The site on the HPr-rel-A system PqqD family peptide chaperone from Sphingomonas posed a mixed chemical problem. Its strands exposed hydrophobic side chains beside polar backbone groups, with charged residues nearby, so a binder had to cover a greasy surface without leaving buried polar groups unpaired. All structures and binding outcomes described here were computed, and none was measured.

Target sequence: MAPLPHFRAEPYAVHPVIATADDMTLLFHRASGETHLLAAPMPDMLELLGEAPDTAAGLTARLCDRLGIAVDEEAGTVVSHRLAELEAAGLVWRD

Starting design, a 78-residue minibinder: SEREREREEREELARNAPSIGRLFDEFLRGAEEPEGEEERERELLEELAAIVGRNPRVLRMLRRMYRQIVRKLREEAR

Here is the predicted structure of the unmutated complex.
């Protein structure tokens, strides 16, 4: 059975210029000129992956710990869907 | 309800996030220069309204984020 993929992001503090309003975040990367509009919990996910790569399950556990909520199946599903969106945006990649 | 309306607004933003990002990419080029700032912001908001509708709460949120980025870019350029 193949090992589960590990997801990565660039260290959060390195390049982005960030703005927030309400529960939305706007990331602007000066070097590429690319801008991304993100809903919760995607900014937290990027921050966590920038600190250390992880599997979807590992990231779910770290995210729930940060947010002070219990890990459950719904949390895992949300994280998986948001990882796909971040991958499509080029903000996250797999090993 | 207010909670339901907010959820619908967030879903609309999520659906249009790539297009919103592309508009920000365009309008943030050269945003370090203060000349023409009001016109640029007005034009951006008109383009955003064409994408997400003329919901004042959504447009004010997007304007607020735009202004934060512009301010930070100008501070870094000094």
């Amino acid at each position: 059975m193949a090992p589960l993929p590990h997801f990565r992001a660039e260290p959060y503090a390195v390049h982005p210029v960030i703005a927030t309003a309400d529960d939305m975040t706007l990331l602007f990367h000066r070097a590429s000129g690319e801008t991304h509009l993100l809903a919760a919990p995607m900014p937290d996910m990027l921050e966590l992956l920038g600190e250390a790569p992880d599997t979807a399950a590992g990231l779910t556990a770290r995210l729930c710990d940060r947010l002070g909520i219990a890990v459950d199946e719904e949390a895992g599903t949300v994280v998986s869907h948001r990882l796909a969106e971040l991958e499509a945006a080029g903000l996250v990649w797999r090993d | 309800s207010e909670r339901e309306r907010e959820r619908e607004e967030r879903e609309e933003l999520a659906r249009n996030a790539p297009s919103i990002g592309r508009l920000f990419d365009e309008f943030l080029r050269g945003a370090e220069e203060p000349e023409g700032e009001e016109e640029r912001e007005r034009e951006l908001l008109e383009e955003l309204a064409a994408i997400v509708g003329r919901n004042p709460r959504v447009l004010r949120m997007l304007r607020r984020m735009y202004r934060q980025i512009v301010r930070k870019l100008r501070e870094e350029a000094r």

Each mutant was made from the incumbent, the best design up to that point, and compared with it. Residues belong to the binder unless labelled as the target's.

## E76W

E76, in helix 3, formed a salt bridge with target R30. According to the prediction, the E76W mutant bound far worse than the incumbent. It could not be placed reliably on the target. Tryptophan cannot supply a negative charge, so loss of the ion pair was a plausible cause.

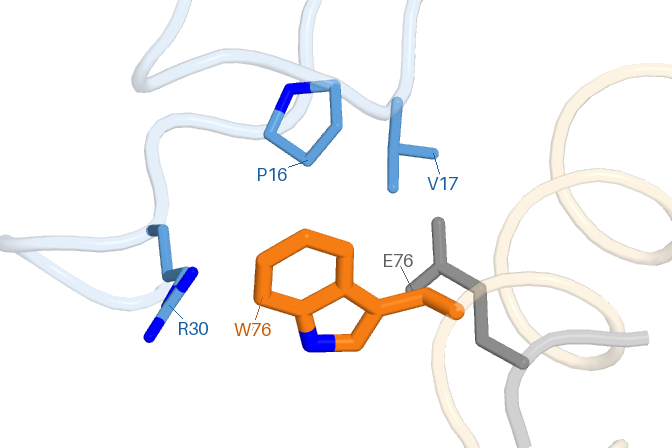
E76W, with the old side chain in gray, the new one in orange, and target P16, V17 and R30 in blue. The close-ups each come from a single predicted structure, whose polar contacts are dashed; the discussion ignores those that don't recur across predictions.

## E32A

E32 lay in a loop and made no lasting contact with the target. With E32A, predicted binding went down sharply. No dependable binding mode emerged, and the contacts did not explain the loss.

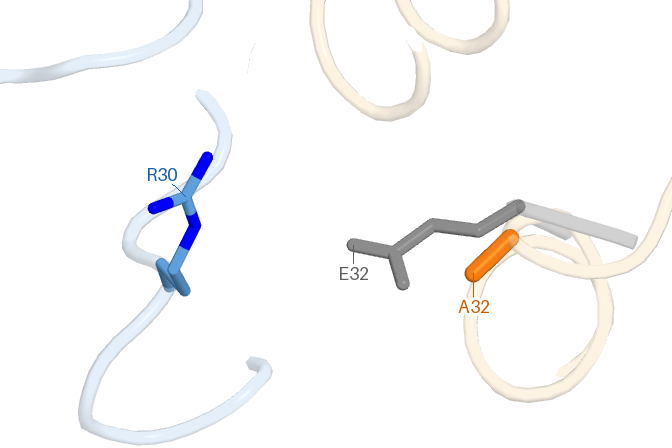
E32A, shown with target R30.

## F24H+L28M+Q68L

In helix 1, F24 rested against target L26 and T35, and L28 against target F28. Q68, in helix 3, touched target A19 and hydrogen-bonded to the backbone of target T20. The computed effect of F24H+L28M+Q68L was strongly unfavorable for binding. The geometry became uncertain. A more polar ring at 24 or the missing amide at 68 may have contributed, but neither was isolated.

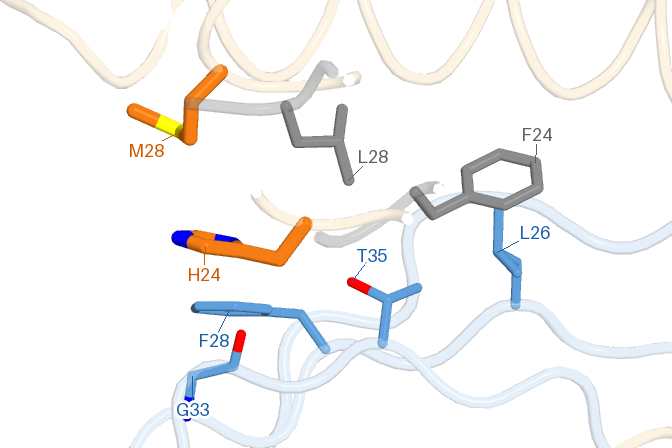
F24H and L28M, with target L26, F28, G33 and T35.

## R10Y

R10, in helix 1, lay against target D23 and M24 and formed a salt bridge with the aspartate. In the R10Y mutant, modelled recognition of the target was far poorer than in the incumbent. The complex was poorly defined, possibly because neutral tyrosine could not replace the charge pairing.

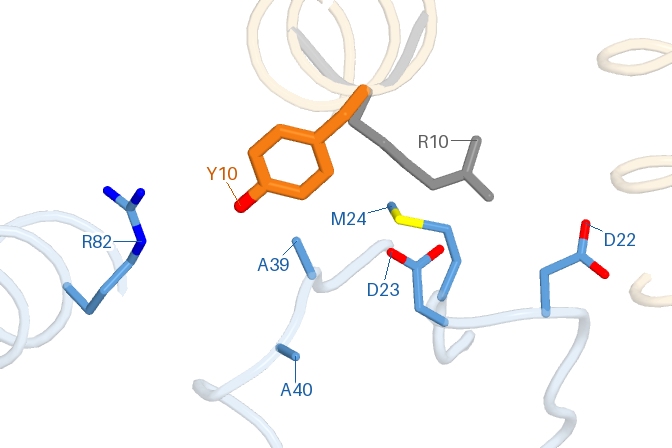
R10Y overlaid on the earlier pose, with target residues including D22, D23 and M24.

## I20V+F24K+E32R

I20, in helix 1, touched target L37, F24 covered target L26 and T35, and E32 had no regular partner. The predicted verdict on I20V+F24K+E32R was greatly reduced binding. No convincing arrangement was found. Burying lysine on a hydrophobic patch could have been costly, although changing E32 alone had already been damaging.

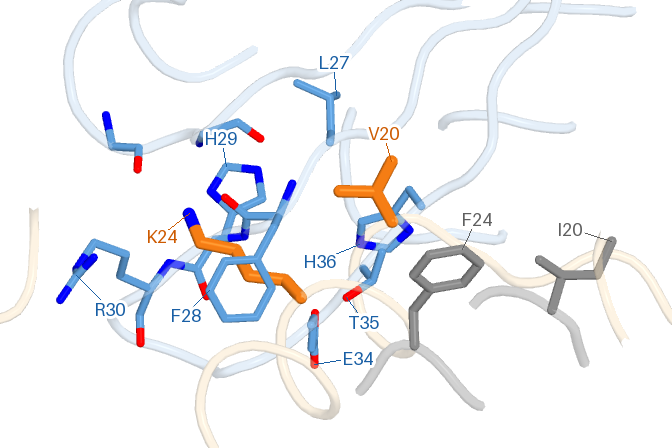
I20V and F24K overlaid on the earlier pose, with target residues including F28, E34 and T35.

## I20W+L28V+M65H

I20 and L28 met target L37 and F28, respectively, while M65 in helix 3 spanned target A19, T20, A21, M24, T25, L26 and L37. Expected affinity after I20W+L28V+M65H was greatly reduced. The new contacts could not be assigned. Polar histidine may have suited this largely nonpolar center poorly, but the other swaps also changed the surface shape.

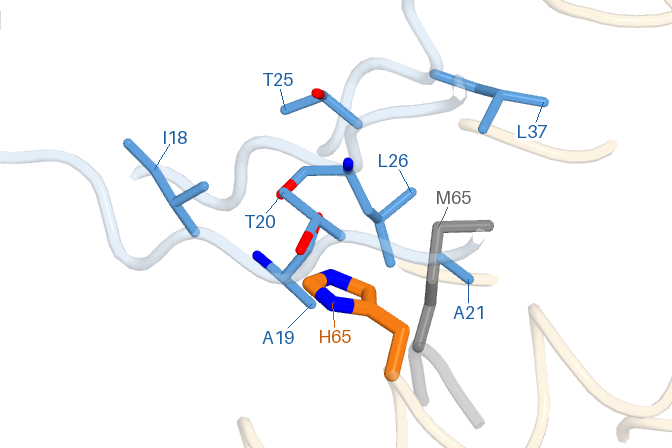
M65H overlaid on the earlier pose, with target residues including A19, A21, L26 and L37.

## M61N

M61, in helix 3, contacted target A21, D22 and M24. The M61N mutant was predicted to bind far worse than the incumbent. Its position on the target was unresolved. A short polar amide probably could not replace methionine's hydrophobic contact.

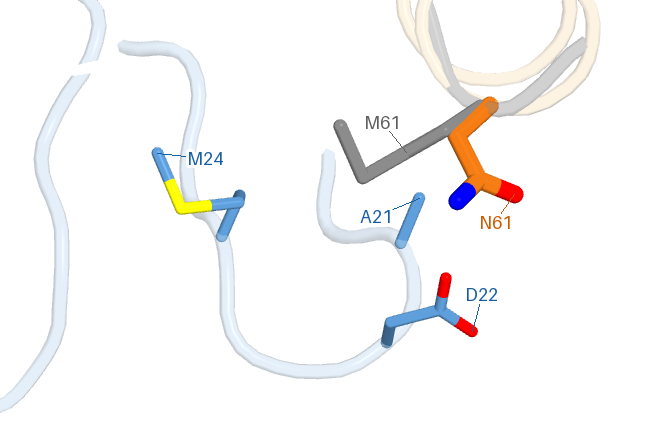
M61N overlaid on the earlier pose, with target A21, D22 and M24.

## I20Y+G21Y+M61K

I20 touched target L37, its neighbor G21 only grazed target T35, and M61 met target A21, D22 and M24. With I20Y+G21Y+M61K, computed binding fell steeply. No trustworthy complex resulted. Crowding by the tyrosines and a charge at 61 were both possible causes.

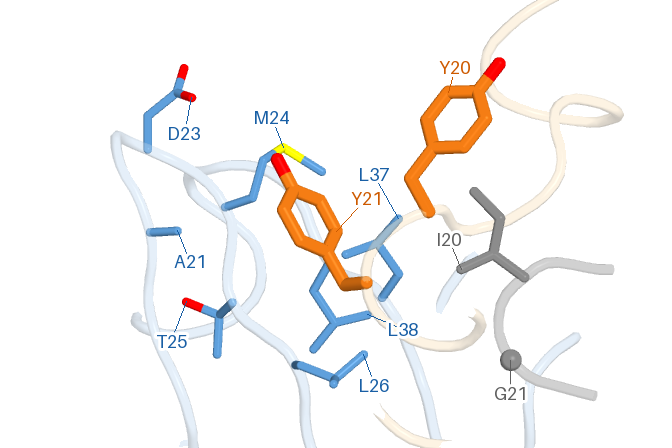
G21Y and I20Y overlaid on the earlier pose, with target residues including M24, L26 and L37.

## D25S

D25, in helix 1, lay against target E34 and hydrogen-bonded to target T35, including its backbone. The modelled effect of D25S was favorable for binding, and this mutant became the incumbent. Serine kept the bonds to target T35 and added one to the backbone of target G33. Its small hydroxyl group probably fitted closely against the backbone, and removing a negative charge beside target E34 may also have helped.

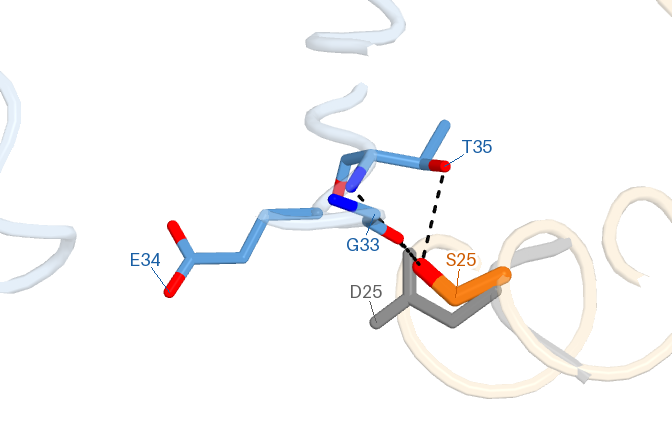
D25S, with target G33, E34 and T35.

## S25Q+I69L+K72L

S25 bonded to target G33 and T35. In helix 3, I69 contacted target V17, I18, A19 and F28, while K72 touched target V17 and bonded to the backbone of target I18. In the S25Q+I69L+K72L mutant, predicted recognition was far poorer than in the incumbent. No clear placement emerged. Glutamine may have been too long for position 25, and leucine at 72 offered no side-chain hydrogen bond, but the effects were not separable.

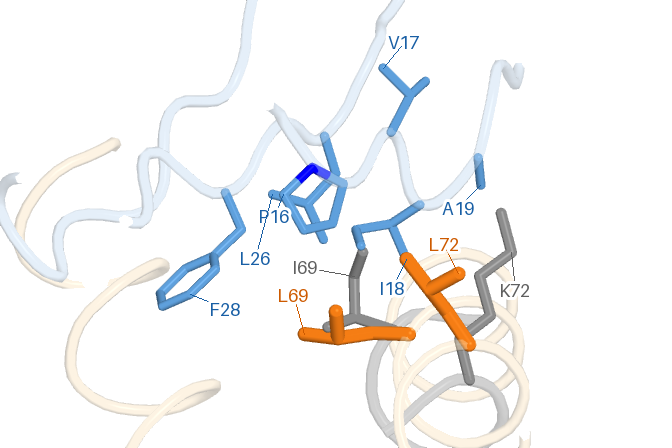
I69L and K72L, with target residues including V17, I18, A19 and F28.

## S25T

S25 hydrogen-bonded to target T35 and the backbone of target G33. The computed verdict on S25T was reduced binding. Threonine retained the bonds to target T35 but lost the one to target G33, suggesting that its extra methyl group hindered a close fit.

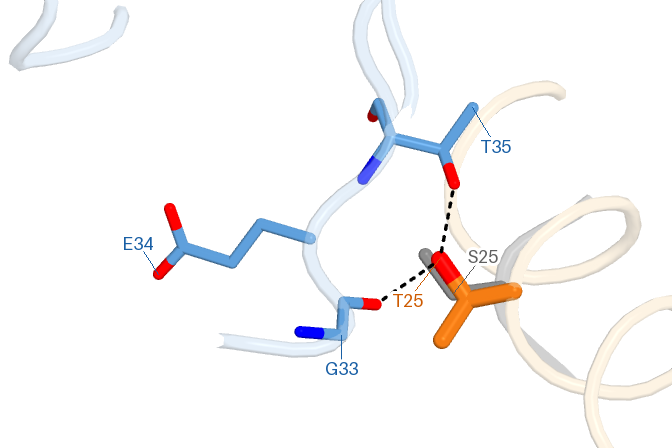
S25T, with target G33, E34 and T35.

## M65L

In the incumbent, M65 covered target A19, T20, A21, M24, L26 and L37. Predicted affinity after M65L was improved, and the swap was carried forward. Leucine still met target A19, T20, A21 and L26 but gave up the rest, and L13 in helix 1 lost contact with target L37. The contacts alone did not explain the gain, which may have reflected leucine's lower flexibility and good fit in a helix.

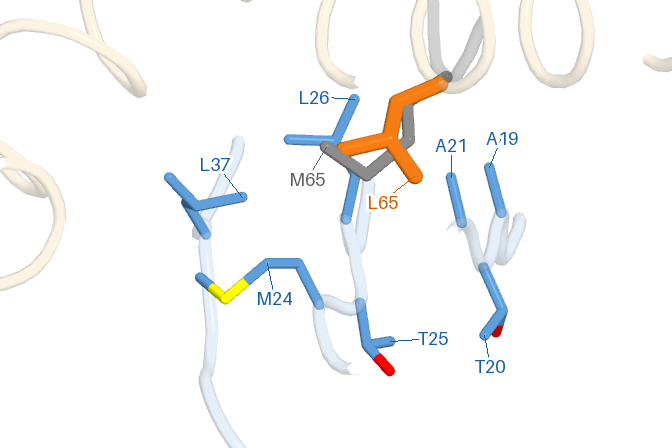
M65L, with target residues including A19, T20, A21 and L26.

## F24M

F24 sat against target L26 and T35. According to the prediction, the F24M mutant bound about as well as the incumbent, and phenylalanine was retained. Methionine reached the same partners, so the position appeared to need hydrophobic bulk more than an aromatic ring.

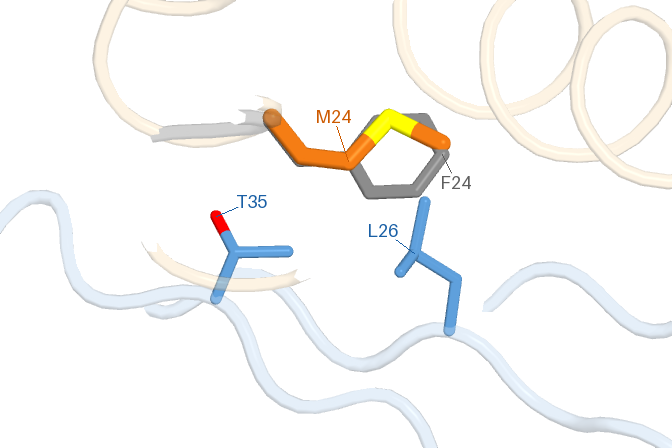
F24M, with target L26 and T35.

## I69V

I69 contacted target V17, I18, A19 and F28. With I69V, modelled binding went down. Valine kept target V17 and F28 and gained target L26, but lost target I18 and A19. Reduced contact with that strand was a possible cause.

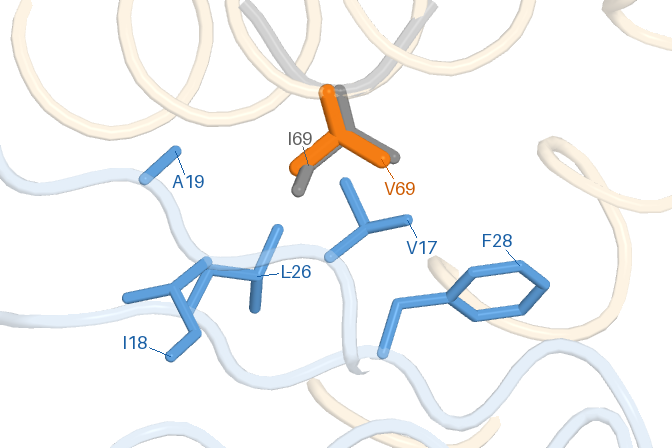
I69V, with target V17, I18, A19, L26 and F28.

## A14E+M61L+I69A

A14, in helix 1, had no persistent partner. M61 touched target A21, D22 and M24, and I69 touched target V17, I18, A19 and F28. The predicted effect of A14E+M61L+I69A was favorable for binding, and the mutant became the incumbent.

E14 met target A39 and formed a salt bridge with target R82, L61 kept target D22 and M24, and A69 touched only target I18. Elsewhere, A17 gained contact with target L37, and K72 and L73 with target I18. L28 left target F28, and S25 kept only its bond to the backbone of target T35. The new ion pair may have helped, as may a resettling of helix 3 around the small alanine, but no single swap could be credited.

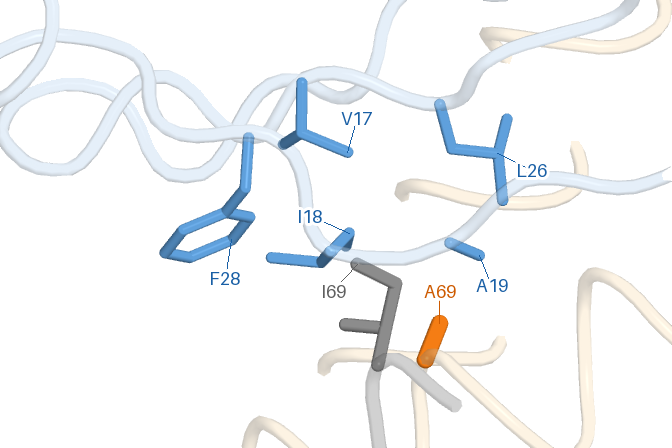
I69A, with target V17, I18, A19, L26 and F28.

## E14R+A17L+E76D

E14 touched target A39 and paired with target R82, A17 met target L37, and E76 paired with target R30. In the E14R+A17L+E76D mutant, computed recognition was poorer than in the incumbent. R14 bonded to the backbone of target A40 but brought a positive charge near target R82. L17 reached target M24 and L37, while the shorter D76 had no stable partner. Losing the salt bridges probably outweighed the added contacts.

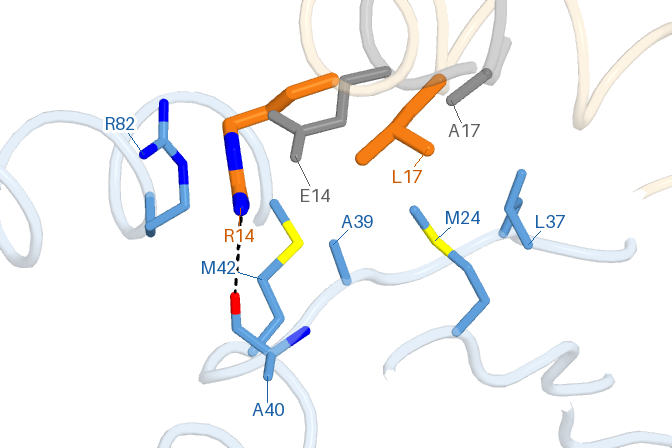
E14R and A17L, with target residues including M24, L37, A40 and R82.

## R10F+K72R+L73A

R10 paired with target D23 and touched target M24. K72 lay on target I18, and L73 on target I18 and F28. The modelled verdict on R10F+K72R+L73A was reduced binding. F10 merely brushed target D22 and M24, A73 lost regular contact, and R64 lost its salt bridge to target D22. R72 kept target I18 and bonded to the backbone of target V17, and L13 regained target L37, but these gains apparently did not compensate.

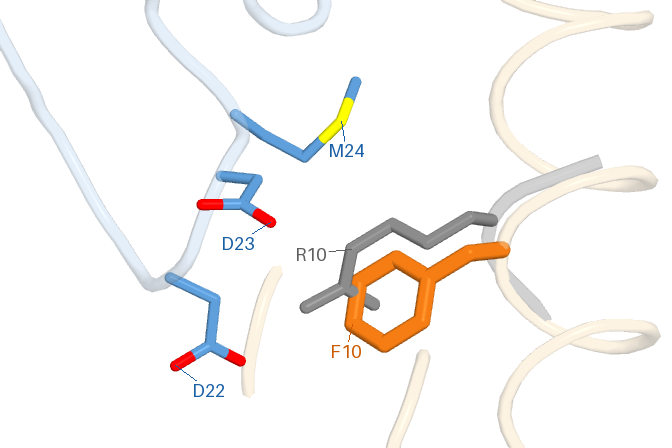
R10F, with target D22, D23 and M24.

## S25L

S25 hydrogen-bonded to the backbone of target T35. Expected affinity after S25L was greatly reduced. Leucine lay against target F28 and T35 without that bond. K72 gained a bond to the backbone of target V17, but F24, L65 and L73 lost target T35, L26 and I18, respectively. The bulky side chain probably both removed a polar anchor and displaced the binder.

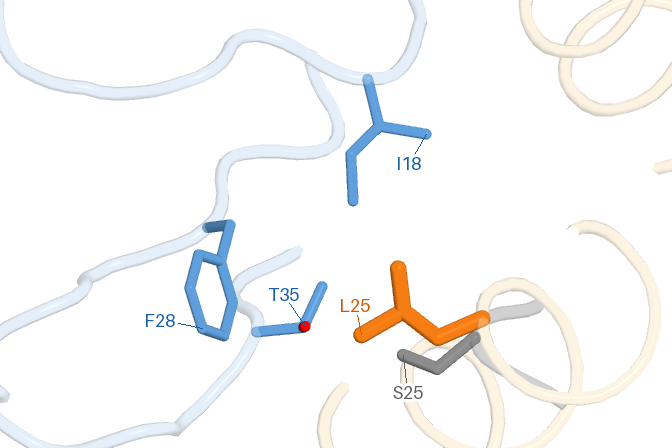
S25L, with the earlier binder overlaid on the new pose beside target I18, F28 and T35.

## E14Y+A69V+L73M

E14 met target A39 and R82, A69 touched target I18, and L73 touched target I18 and F28. The E14Y+A69V+L73M mutant was predicted to bind far worse than the incumbent. Y14 contacted target M24 and A39 without a salt bridge. V69 met target V17, L26 and F28, M73 met target V17 and F28, and K72 also left target I18. S25 recovered its earlier hydrogen bonds and L28 returned to target F28, but losing target R82 and I18 probably mattered more.

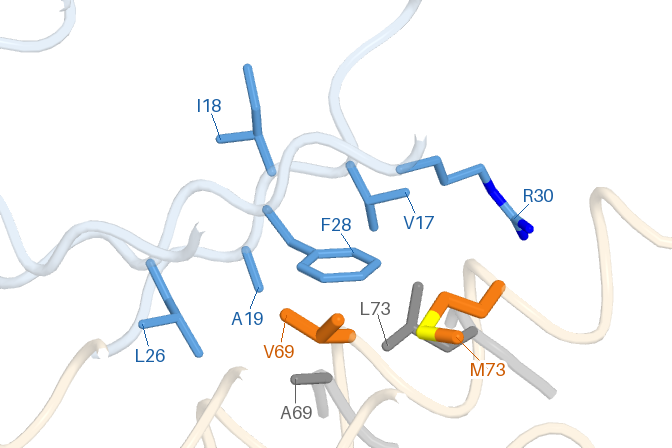
A69V and L73M, with target residues including V17, I18, L26 and F28.

## Final design

The best design carried A14E+D25S+M61L+M65L+I69A. It was predicted to bind far better than the starting design, and its interface was modelled with confidence.

Final sequence: SEREREREEREELERNAPSIGRLFSEFLRGAEEPEGEEERERELLEELAAIVGRNPRVLRLLRRLYRQAVRKLREEAR

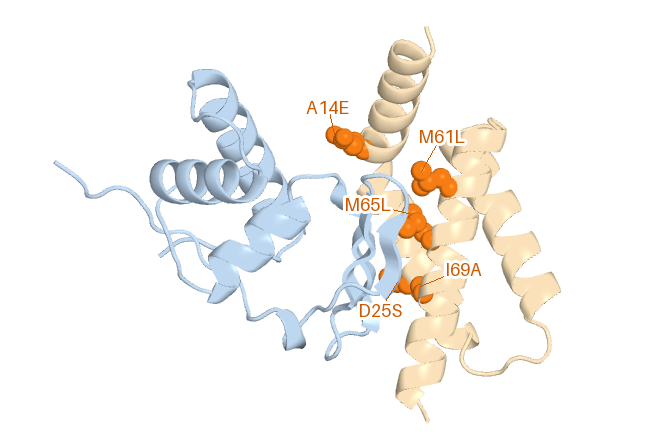
The final complex, with the target in pale blue, the binder in pale orange, and side chains that differ from the start as orange spheres.

## What the predictions favored

The predictions favored a hydrophobic center built from helices 1 and 3. L13, A17, I20 and F24 together covered target M24, L37 and L26, with methionine an equal alternative at 24. Position 61 suited a nonpolar side chain, and leucine was preferred to methionine at 65. A69, K72 and L73 gathered on target I18, although alanine at 69 was tested only alongside other swaps and valine alone was unfavorable.

Around this center, the favored design paired polar groups with the target's backbone, through S25 at target T35 and Q68 at target T20. Small, neutral serine outperformed aspartate, threonine and leucine at 25. Complementary charges lined the rim: R10 and R64 faced target D23 and D22, while E14 and E76 faced target R82 and R30.

The predictions argued against aromatic replacements for the charges at 10 and 76, bulk at 25 and a polar residue at 61. Combined swaps also cast doubt on polar residues at 24 and 65 and on giving up the negative charge at 14. Loop residue E32 was best retained despite having no steady partner, and broader contact did not by itself mean better predicted binding.